# Shaping an antibody against the RimM PRC barrel

The starting design is an antibody Fv that sits across the strands and neighboring loops of the PRC barrel domain of ribosome maturation factor RimM, from Rhodococcus jostii. All structures and outcomes here are computed predictions, unverified by experiment.

Target: PDEFYDHELEGLSVRLADGTEVGTVIEVLHSAAGELLSIRRAGDQSGELLVPFVAAIVTSVSVADGVALIDPPEGL

Starting design: VH: EVQLVQSGAEVKKPGSSVKVSCKASGGNFRYFAISWVRQAPGQGLEWMGGIFVAYGIPNYAQKFQGRVTITADESTSTAYMELSSLRSEDTAVYYCARGYLYEWSLFLSWGQGTLVTVSS VL: NFMLTQPHSVSESPGKTVTISCTRSSGSTGDLDAYWYQQRPGSAPTTVIYRNNERPSGVPDRFSGSIDSSSNSASLTISGLKTEDEADYYCQSFDIGHIEAVFGGGTKLTVL

Folding the sequences together gives this model.
């Protein structure tokens, strides 16, 4: 799989493909199903998002640029 | 609006298992997070676990790890909770609750509850 | 895991305002996000507040929620109390480290 350490993912700016800011990764959670990104929403929006760290949803990760792009299914 | 309809009440003996169903209507079931919450008589709410339907993989409260199994069937828009090795203290009303795929803690819709009575 | 502590009961007269507290145990980190549920006797819970201060459709605006980060607590405030508000109220938050929802013990509201 794509091999990233937790600390490389923590702090990444999470955006949609069109550049829309979603939030910031605050933690990588390790479940029996695999990893989830815990994301603090941008701005003053409340609530944390838990996004599965799978290629179908997280379409690119650039540690150098500090950005992860997501293409979530409906309901985000 | 999303509605959740649960299976009927059950009477069980200690040591057996119970499987409660939760059928969803409205919305897109694939994108739900379904949680199970129980309430013993005269007691408060207790989260047991939940499932992100799209991924088919659940997460369980530590207290119930090893005794609870939560599944979902997209073809029937139905989630299930099975609790094994039943004891009298498992007597409770069992609720399913629905949030969105990405929000475990969000319970916007609740089922009507299923009373499970465990008695000898 | 953290705990959420609520008063066992509160009471107040019709027309008045009540506040129900929900305090997260010490040593917890991260932002507190609180959710509130009303449960009338014999009924399933219904959601009255989500994400600290949002109301689902149909919940009157006399129900409000707030967070006090300095005291690590959330509050549900019900103004203009009506006799139909008599119910049990539960707060709930999410333990992200254990991927678990955590409920408070519940508060019985009596409207006299």
């Amino acid at each position: 799989p794509d091999e990233f350490y937790d600390h490389e993912l923590e702090g990444l700016s999470v955006r949609l493909a069109d550049g829309t800011e979603v939030g910031t990764v605050i933690e990588v959670l390790h479940s029996a199903a695999g990893e989830l990104l815990s994301i603090r929403r941008a701005g003053d929006q409340s609530g944390e998002l838990l996004v599965p760290f799978v290629a179908a949803i997280v379409t690119s990760v650039s540690v150098a640029d500090g950005v992860a792009l997501i293409d979530p299914p409906e309901g985000l | 609006e999303v509605q959740l309809v649960q299976s009927g009440a059950e009477v069980k003996k200690p040591g057996s298992s119970v499987k409660v169903s939760c059928k969803a209507s409205g919305g897109n079931f694939r994108y739900f997070a379904i949680s199970w919450v129980r309430q013993a008589p005269g007691q408060g709410l207790e989260w047991m676990g939940g499932i992100f339907v799209a991924y088919g993989i659940p997460n369980y409260a530590q207290k119930f790890q090893g005794r609870v199994t939560i599944t979902a069937d997209e073809s029937t828009s139905t989630a299930y909770m099975e609790l094994s090795s039943l004891r009298s203290e498992d007597t409770a009303v069992y609720y399913c609750a629905r949030g969105y795929l990405y929000e475990w803690s969000l319970f916007l819709s609740w089922g009507q509850g299923t009373l499970v009575t465990v008695s000898s | 895991n953290f705990m959420l502590t609520q008063p066992h009961s509160v009471s107040e007269s019709p027309g008045k305002t009540v506040t129900i507290s929900c305090t997260r145990s010490s040593g917890s980190t991260g932002d507190l996000d609180a959710y509130w549920y009303q449960q009338r006797p014999g009924s399933a819970p219904t959601t009255v507040i989500y994400r600290n201060n949002e109301r689902p459709s149909g919940v009157p605006d006399r129900f409000s929620g707030s967070i006090d980060s300095s005291s690590n607590s959330a509050s549900l405030t019900i103004s203009g109390l009506k006799t139909e508000d008599e119910a049990d109220y539960y707060c709930q938050s999410f333990d992200i480290g254990h991927i678990e929802a955590v409920f408070g013990g519940g508060t019985k509201l009596t409207v006299l």

Numbering runs sequentially along each chain. Antibody residues are marked heavy or light, and all others belong to the target.

At the center, heavy Y102 forms a backbone hydrogen bond with target L50 and lies against a hydrophobic patch, flanked by heavy Y55 and heavy W104. The light chain faces a more polar edge around target R40, S46 and E48. Each round makes substitutions in the current lead, initially this design.

## The hydrophobic center and its neighbors

Q: In round 1, heavy Y102 touches target L50, V51, P52, P72 and L76, while heavy E103 forms a salt bridge with R41. What do heavy Y102V and heavy E103I do?

A: They are predicted to be neutral and are not kept. The model cannot place this variant reliably, so contacts offer no explanation.

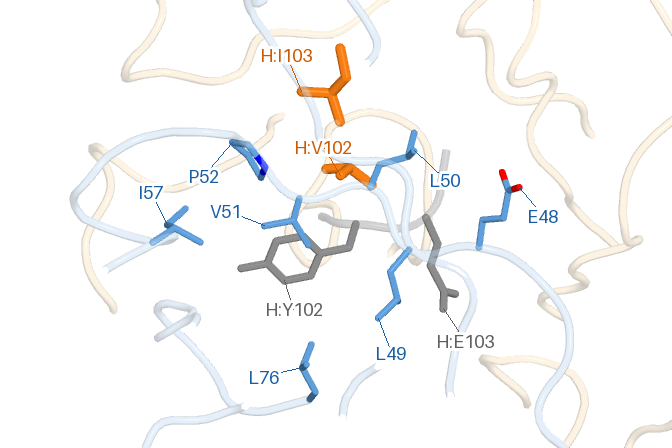
Heavy Y102V and heavy E103I near target L50, V51 and P52, with old side chains gray, new ones orange and target residues blue. Dashes in these pictures mark polar contacts in a single prediction; only those that persist from model to model count as bonds in the text.

Q: Round 2 combines heavy Y102V with light D31Q and light D33N. Light D31 pairs with target R40, and light D33 sits near the like-charged E48. Does removing these charges matter?

A: Predicted affinity is about the same, and the starting design stays. Again, the pose is too uncertain to interpret.

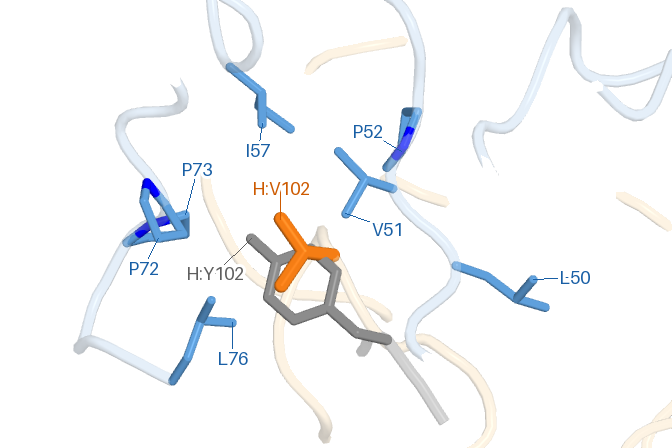
Heavy Y102V beside target L50, P52, P72 and L76.

Q: Round 3 tries heavy L101F, at a position with no stable contact, and light D31P, which removes the acid paired with R40. What follows?

A: The calculation has no real preference and gives no dependable pose. The current lead is unchanged.

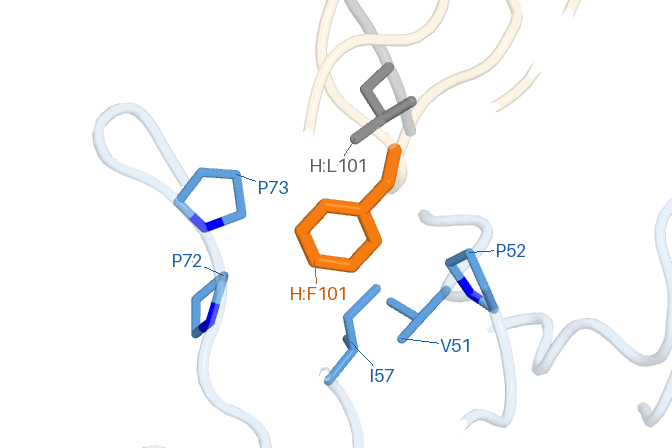
Heavy L101F near target V51, P52 and P73.

## The acidic patch at E27 and E48

Q: Round 4 repeats light D31P, now with light G30R. The glycine has no lasting contact with the target. How does this pair fare?

A: Predicted affinity increases, and both substitutions carry forward. Light R30 lies against target I26 and E48 and forms salt bridges with E27 and E48, while light P31 makes no steady contact. A long, positive side chain between these acids plausibly outweighs the lost bridge to R40.

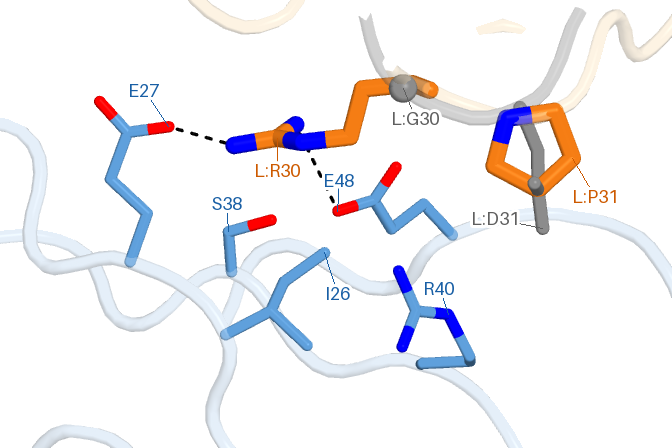
Light G30R and light D31P with target I26, E27, R40 and E48.

Q: Round 5 takes that arginine away with light R30G and adds light I96V, shortening a side chain that touches target L29, E48 and L50. What happens?

A: The pair is probably disfavored by the calculation and is dropped. Light G30 loses the arginine's contacts, and light V96 keeps L29 and E48 but not L50. Either loss could contribute.

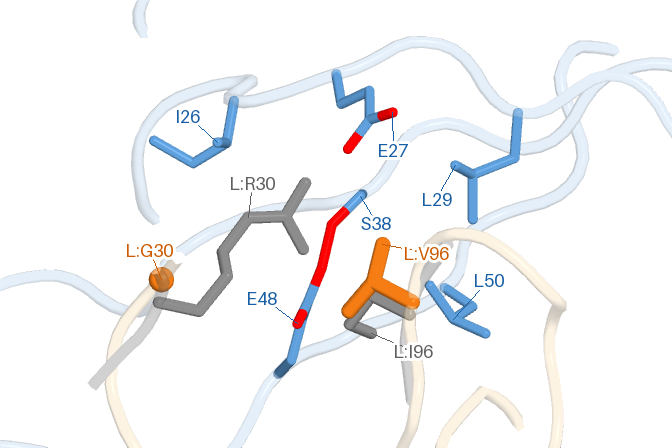
Light I96V and light R30G near target E27, L29, E48 and L50.

## The E74 loop and the surface around L50

Q: Round 6 makes heavy Y31K, where the tyrosine rests against target E74, and light P31E, where the proline has no steady partner. What do the new charges bring?

A: A large increase in predicted affinity, making this the current lead. Heavy K31 still touches E74, and light E31 has no steady contact here. Neighboring heavy R30 gains a salt bridge to E74, so the benefit may be indirect, through the way the loops settle.

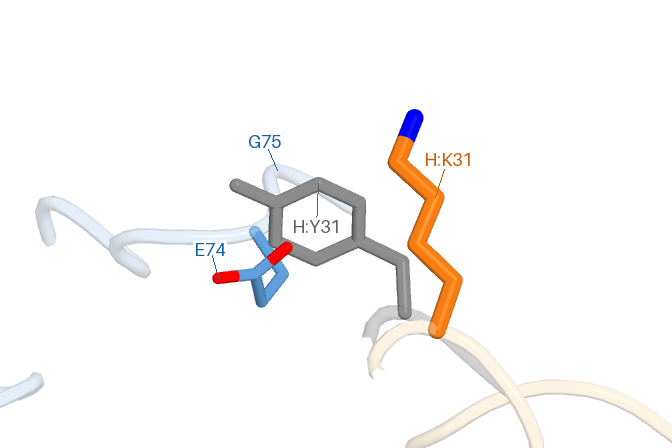
Heavy Y31K beside target E74 and G75.

Q: Round 7 brings heavy K31S, heavy F52M and light F94A. The old residues respectively touch target E74, graze L50 and P52, and rest on L50. How are smaller side chains received?

A: The set is favored by the calculation and kept. Heavy M52 settles against P52, heavy S31 only brushes E74, and light A94 loses contact. Heavy N28 also gains a hydrogen bond to E74. Flexible methionine may let its loop fit more closely, though no single substitution can be credited.

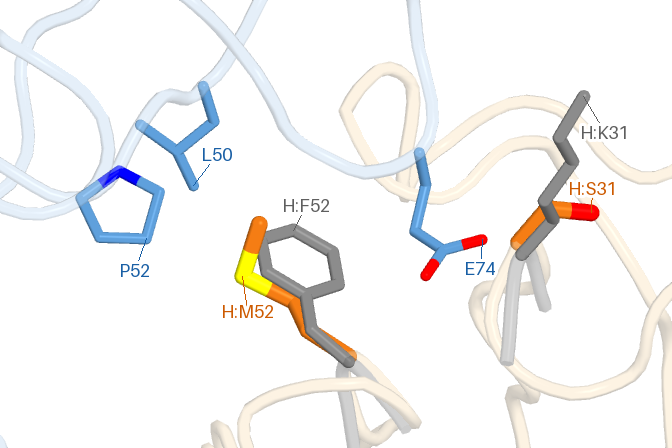
Heavy F52M and heavy K31S with target L50, P52 and E74.

Q: Heavy W104 leans on target L50, and light G97 hardly reaches E27 and L29. What comes of heavy W104I and light G97S in round 8?

A: This variant is more likely to bind, by the model, and becomes the current lead. Heavy I104 keeps the L50 contact with less bulk, and the hydroxyl of light S97 can hydrogen-bond to E27. Both may help.

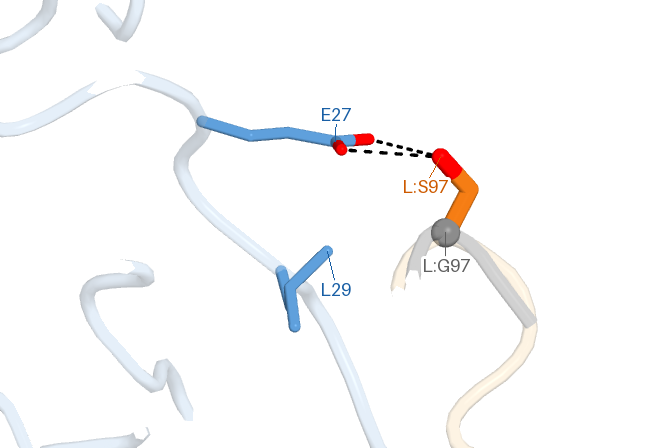
Light G97S beside target E27 and L29.

Q: Round 9 pairs heavy Y100E, at a position without steady contact, with light I96V, where the isoleucine now touches target E48. Does anything shift?

A: The pair is predicted to be neutral and is left behind. Heavy E100 bridges to R41, while light V96 only skims the target and light D33 sits near the like-charged E48. Gains and losses may cancel.

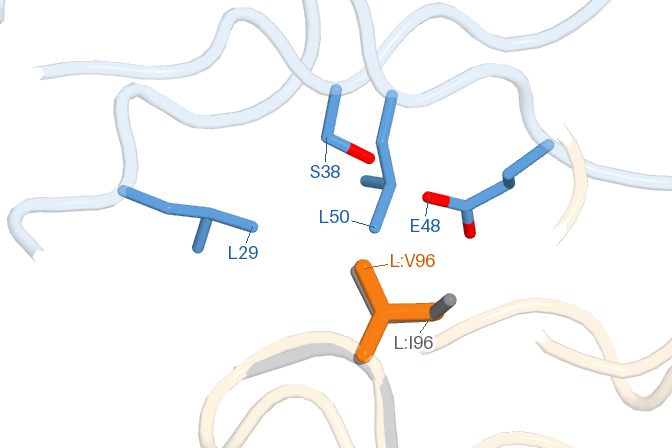
Light I96V among target L29, S38, E48 and L50.

Q: By round 10, light E31 has a salt bridge with target R40, and heavy I104 still touches L50. What about heavy I104W with light E31D?

A: Predicted affinity decreases, so neither is kept. Heavy W104 touches L50, but the shorter light D31 loses R40, and heavy R30 loses its bridge to E74. The bulky ring may shift how the antibody sits.

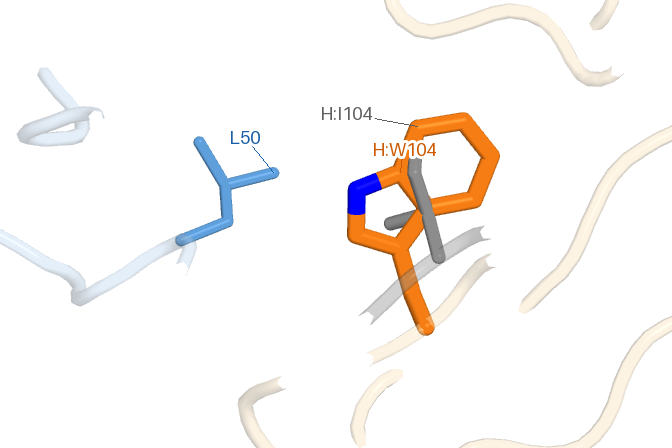
Heavy I104W against target L50.

Q: Round 11 changes the same residues, using heavy I104F with light E31D. How does this ring compare?

A: Predicted affinity roughly matches the current lead, which stays. Heavy F104 contacts L50, and light D31 just grazes R40. Since both rounds share the aspartate, the difference points to tryptophan, probably its size.

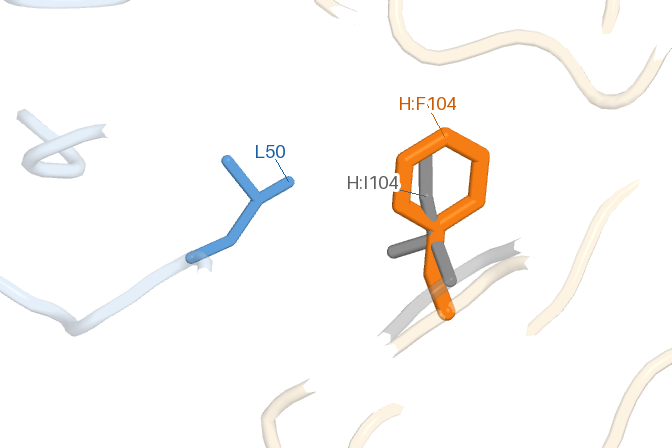
Heavy I104F against target L50.

## The S46 loop and the patch around P52

Q: Light D33 now pairs with target R40 and hydrogen-bonds to the G47 backbone, while light N52 hydrogen-bonds to S46. How do light D33Y and light N52L perform in round 12?

A: They are predicted to be deleterious and are discarded. Light Y33 hydrogen-bonds to R40 and lies along S46, G47 and E48, and light L52 bonds to S46 through its backbone. The added packing apparently does not replace the lost charge pairing and polar side chain.

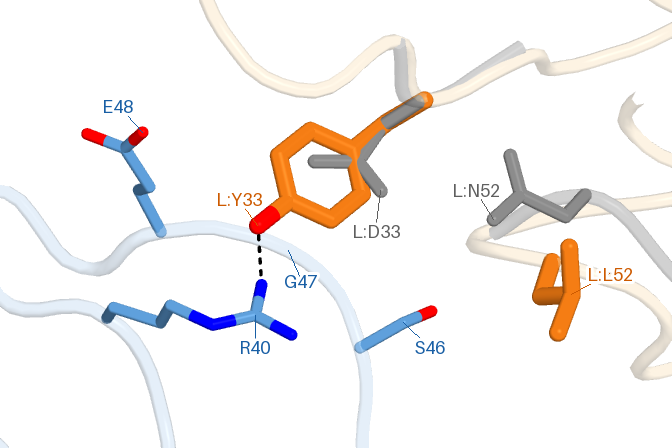
Light D33Y and light N52L with target R40, S46, G47 and E48.

Q: Round 13 combines heavy Y55F, whose tyrosine rests on target P52 and I57, with light I96V, whose isoleucine touches E48. What does this trimming do?

A: The calculation favors it, and both substitutions carry forward. Heavy F55 also reaches P73, and light V96 makes only glancing contacts. Heavy Y102 gains a hydrogen bond to the P73 backbone but stops packing against L50 and P52. A ring without a hydroxyl may suit this nonpolar patch, although neither substitution is tested alone.

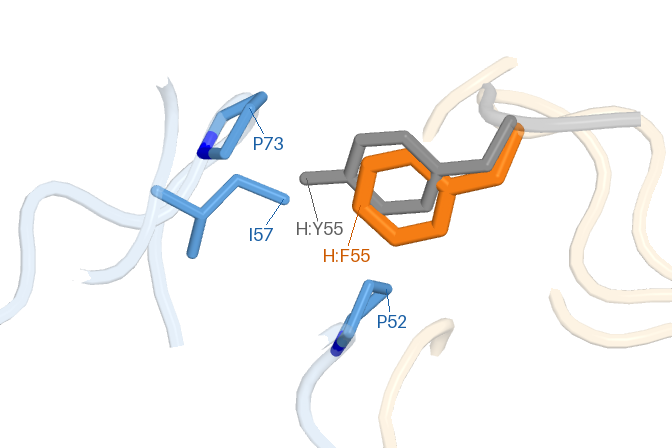
Heavy Y55F against target P52, I57 and P73.

## The charged rim

Q: Round 14 makes heavy E103S, light T29S and light S97K. Heavy E103 grazes target G47, E48 and L49, light T29 has no steady partner, and light S97 hydrogen-bonds to E27. What is the result?

A: The variant is less likely to bind, by the model, and is set aside. Heavy S103 hydrogen-bonds to E48, light K97 bridges to E27, and light S29 remains unengaged. Light R30 loses its hold on E48, suggesting that the newcomers compete with it for the acids.

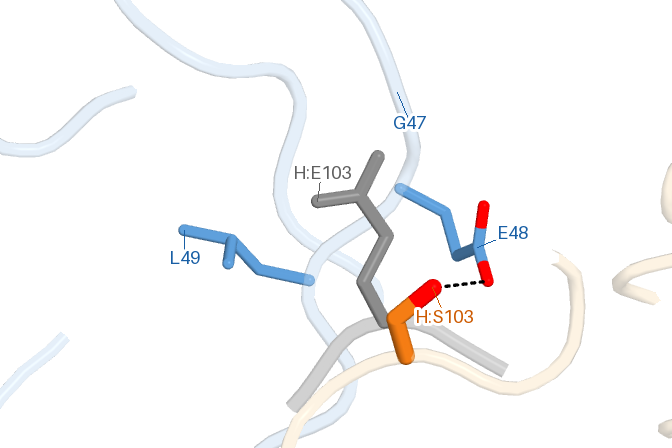
Heavy E103S beside target G47, E48 and L49.

Q: Light E31 pairs with target R40, and light N52 bonds to S46. Where do light E31W and light N52Q lead in round 15?

A: To lower predicted affinity, so the current lead holds. Light W31 touches R40 without a salt bridge, and light Q52 bonds to Q45 instead of S46. Light R30 loses its bridge to E27. The new contacts may draw the light chain away from better charge pairings.

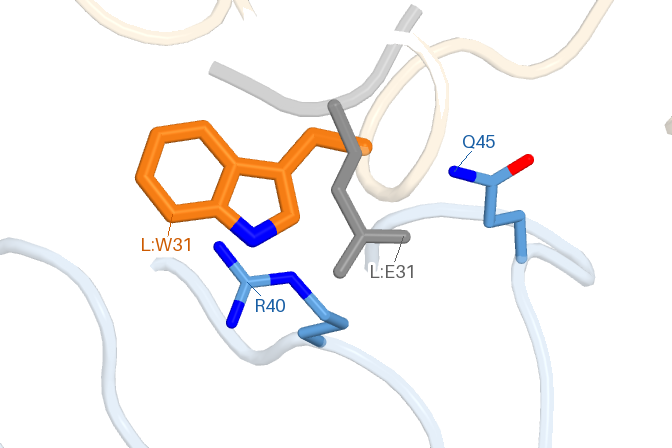
Light E31W with target R40 and Q45.

Q: Heavy R30 bridges to target E74, while light R51 sits near the like-charged R41. What do heavy R30N and light R51D do in round 16?

A: Their combined effect is predicted to be neutral, and they are not adopted. Heavy N30 touches E74 without a bridge, light D51 contacts S46, and heavy E103 pairs with R41. Better charge matching on one side may offset the loss on the other.

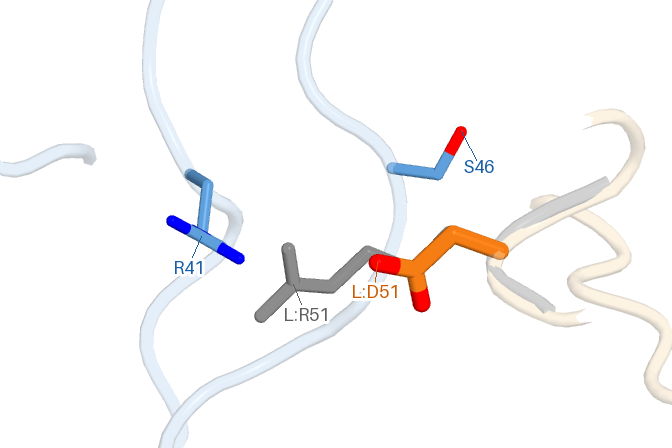
Light R51D near target R41 and S46.

## The whole interface

The best design is the one from round 13. The calculation strongly favors it over the start and models its interface with confidence.

Final design: VH: EVQLVQSGAEVKKPGSSVKVSCKASGGNFRSFAISWVRQAPGQGLEWMGGIMVAFGIPNYAQKFQGRVTITADESTSTAYMELSSLRSEDTAVYYCARGYLYEISLFLSWGQGTLVTVSS VL: NFMLTQPHSVSESPGKTVTISCTRSSGSTRELDAYWYQQRPGSAPTTVIYRNNERPSGVPDRFSGSIDSSSNSASLTISGLKTEDEADYYCQSADVSHIEAVFGGGTKLTVL

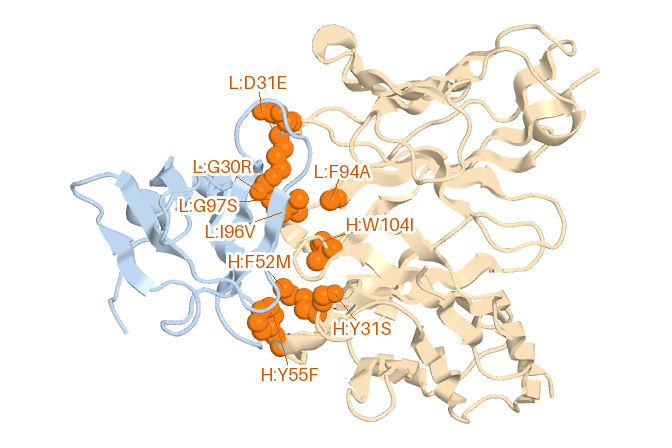
The final complex, with the target pale blue, the antibody pale orange and side chains that differ from the start as orange spheres.

The predictions favor a nonpolar center of moderate bulk: heavy M52 and heavy F55 around target P52, and heavy I104 on L50, where phenylalanine also appears tolerated. Heavy Y102 pairs with the L50 backbone and touches L49, V51, P72 and L76, though these rounds do not establish that it must be tyrosine.

Around that center, the predictions favor complementary charges and small hydrogen-bonding side chains. Light R30 meets target E27 and E48, heavy R30 meets E74, and light E31 and light D33 meet R40. Light S97, light N52 and heavy N28 bond to E27, S46 and E74, respectively.

Because substitutions come in groups, the warnings are inferences. The model argues against tryptophan at heavy 104, large aromatics in place of the acids facing R40, and new polar contacts that cost light R30 its salt bridges.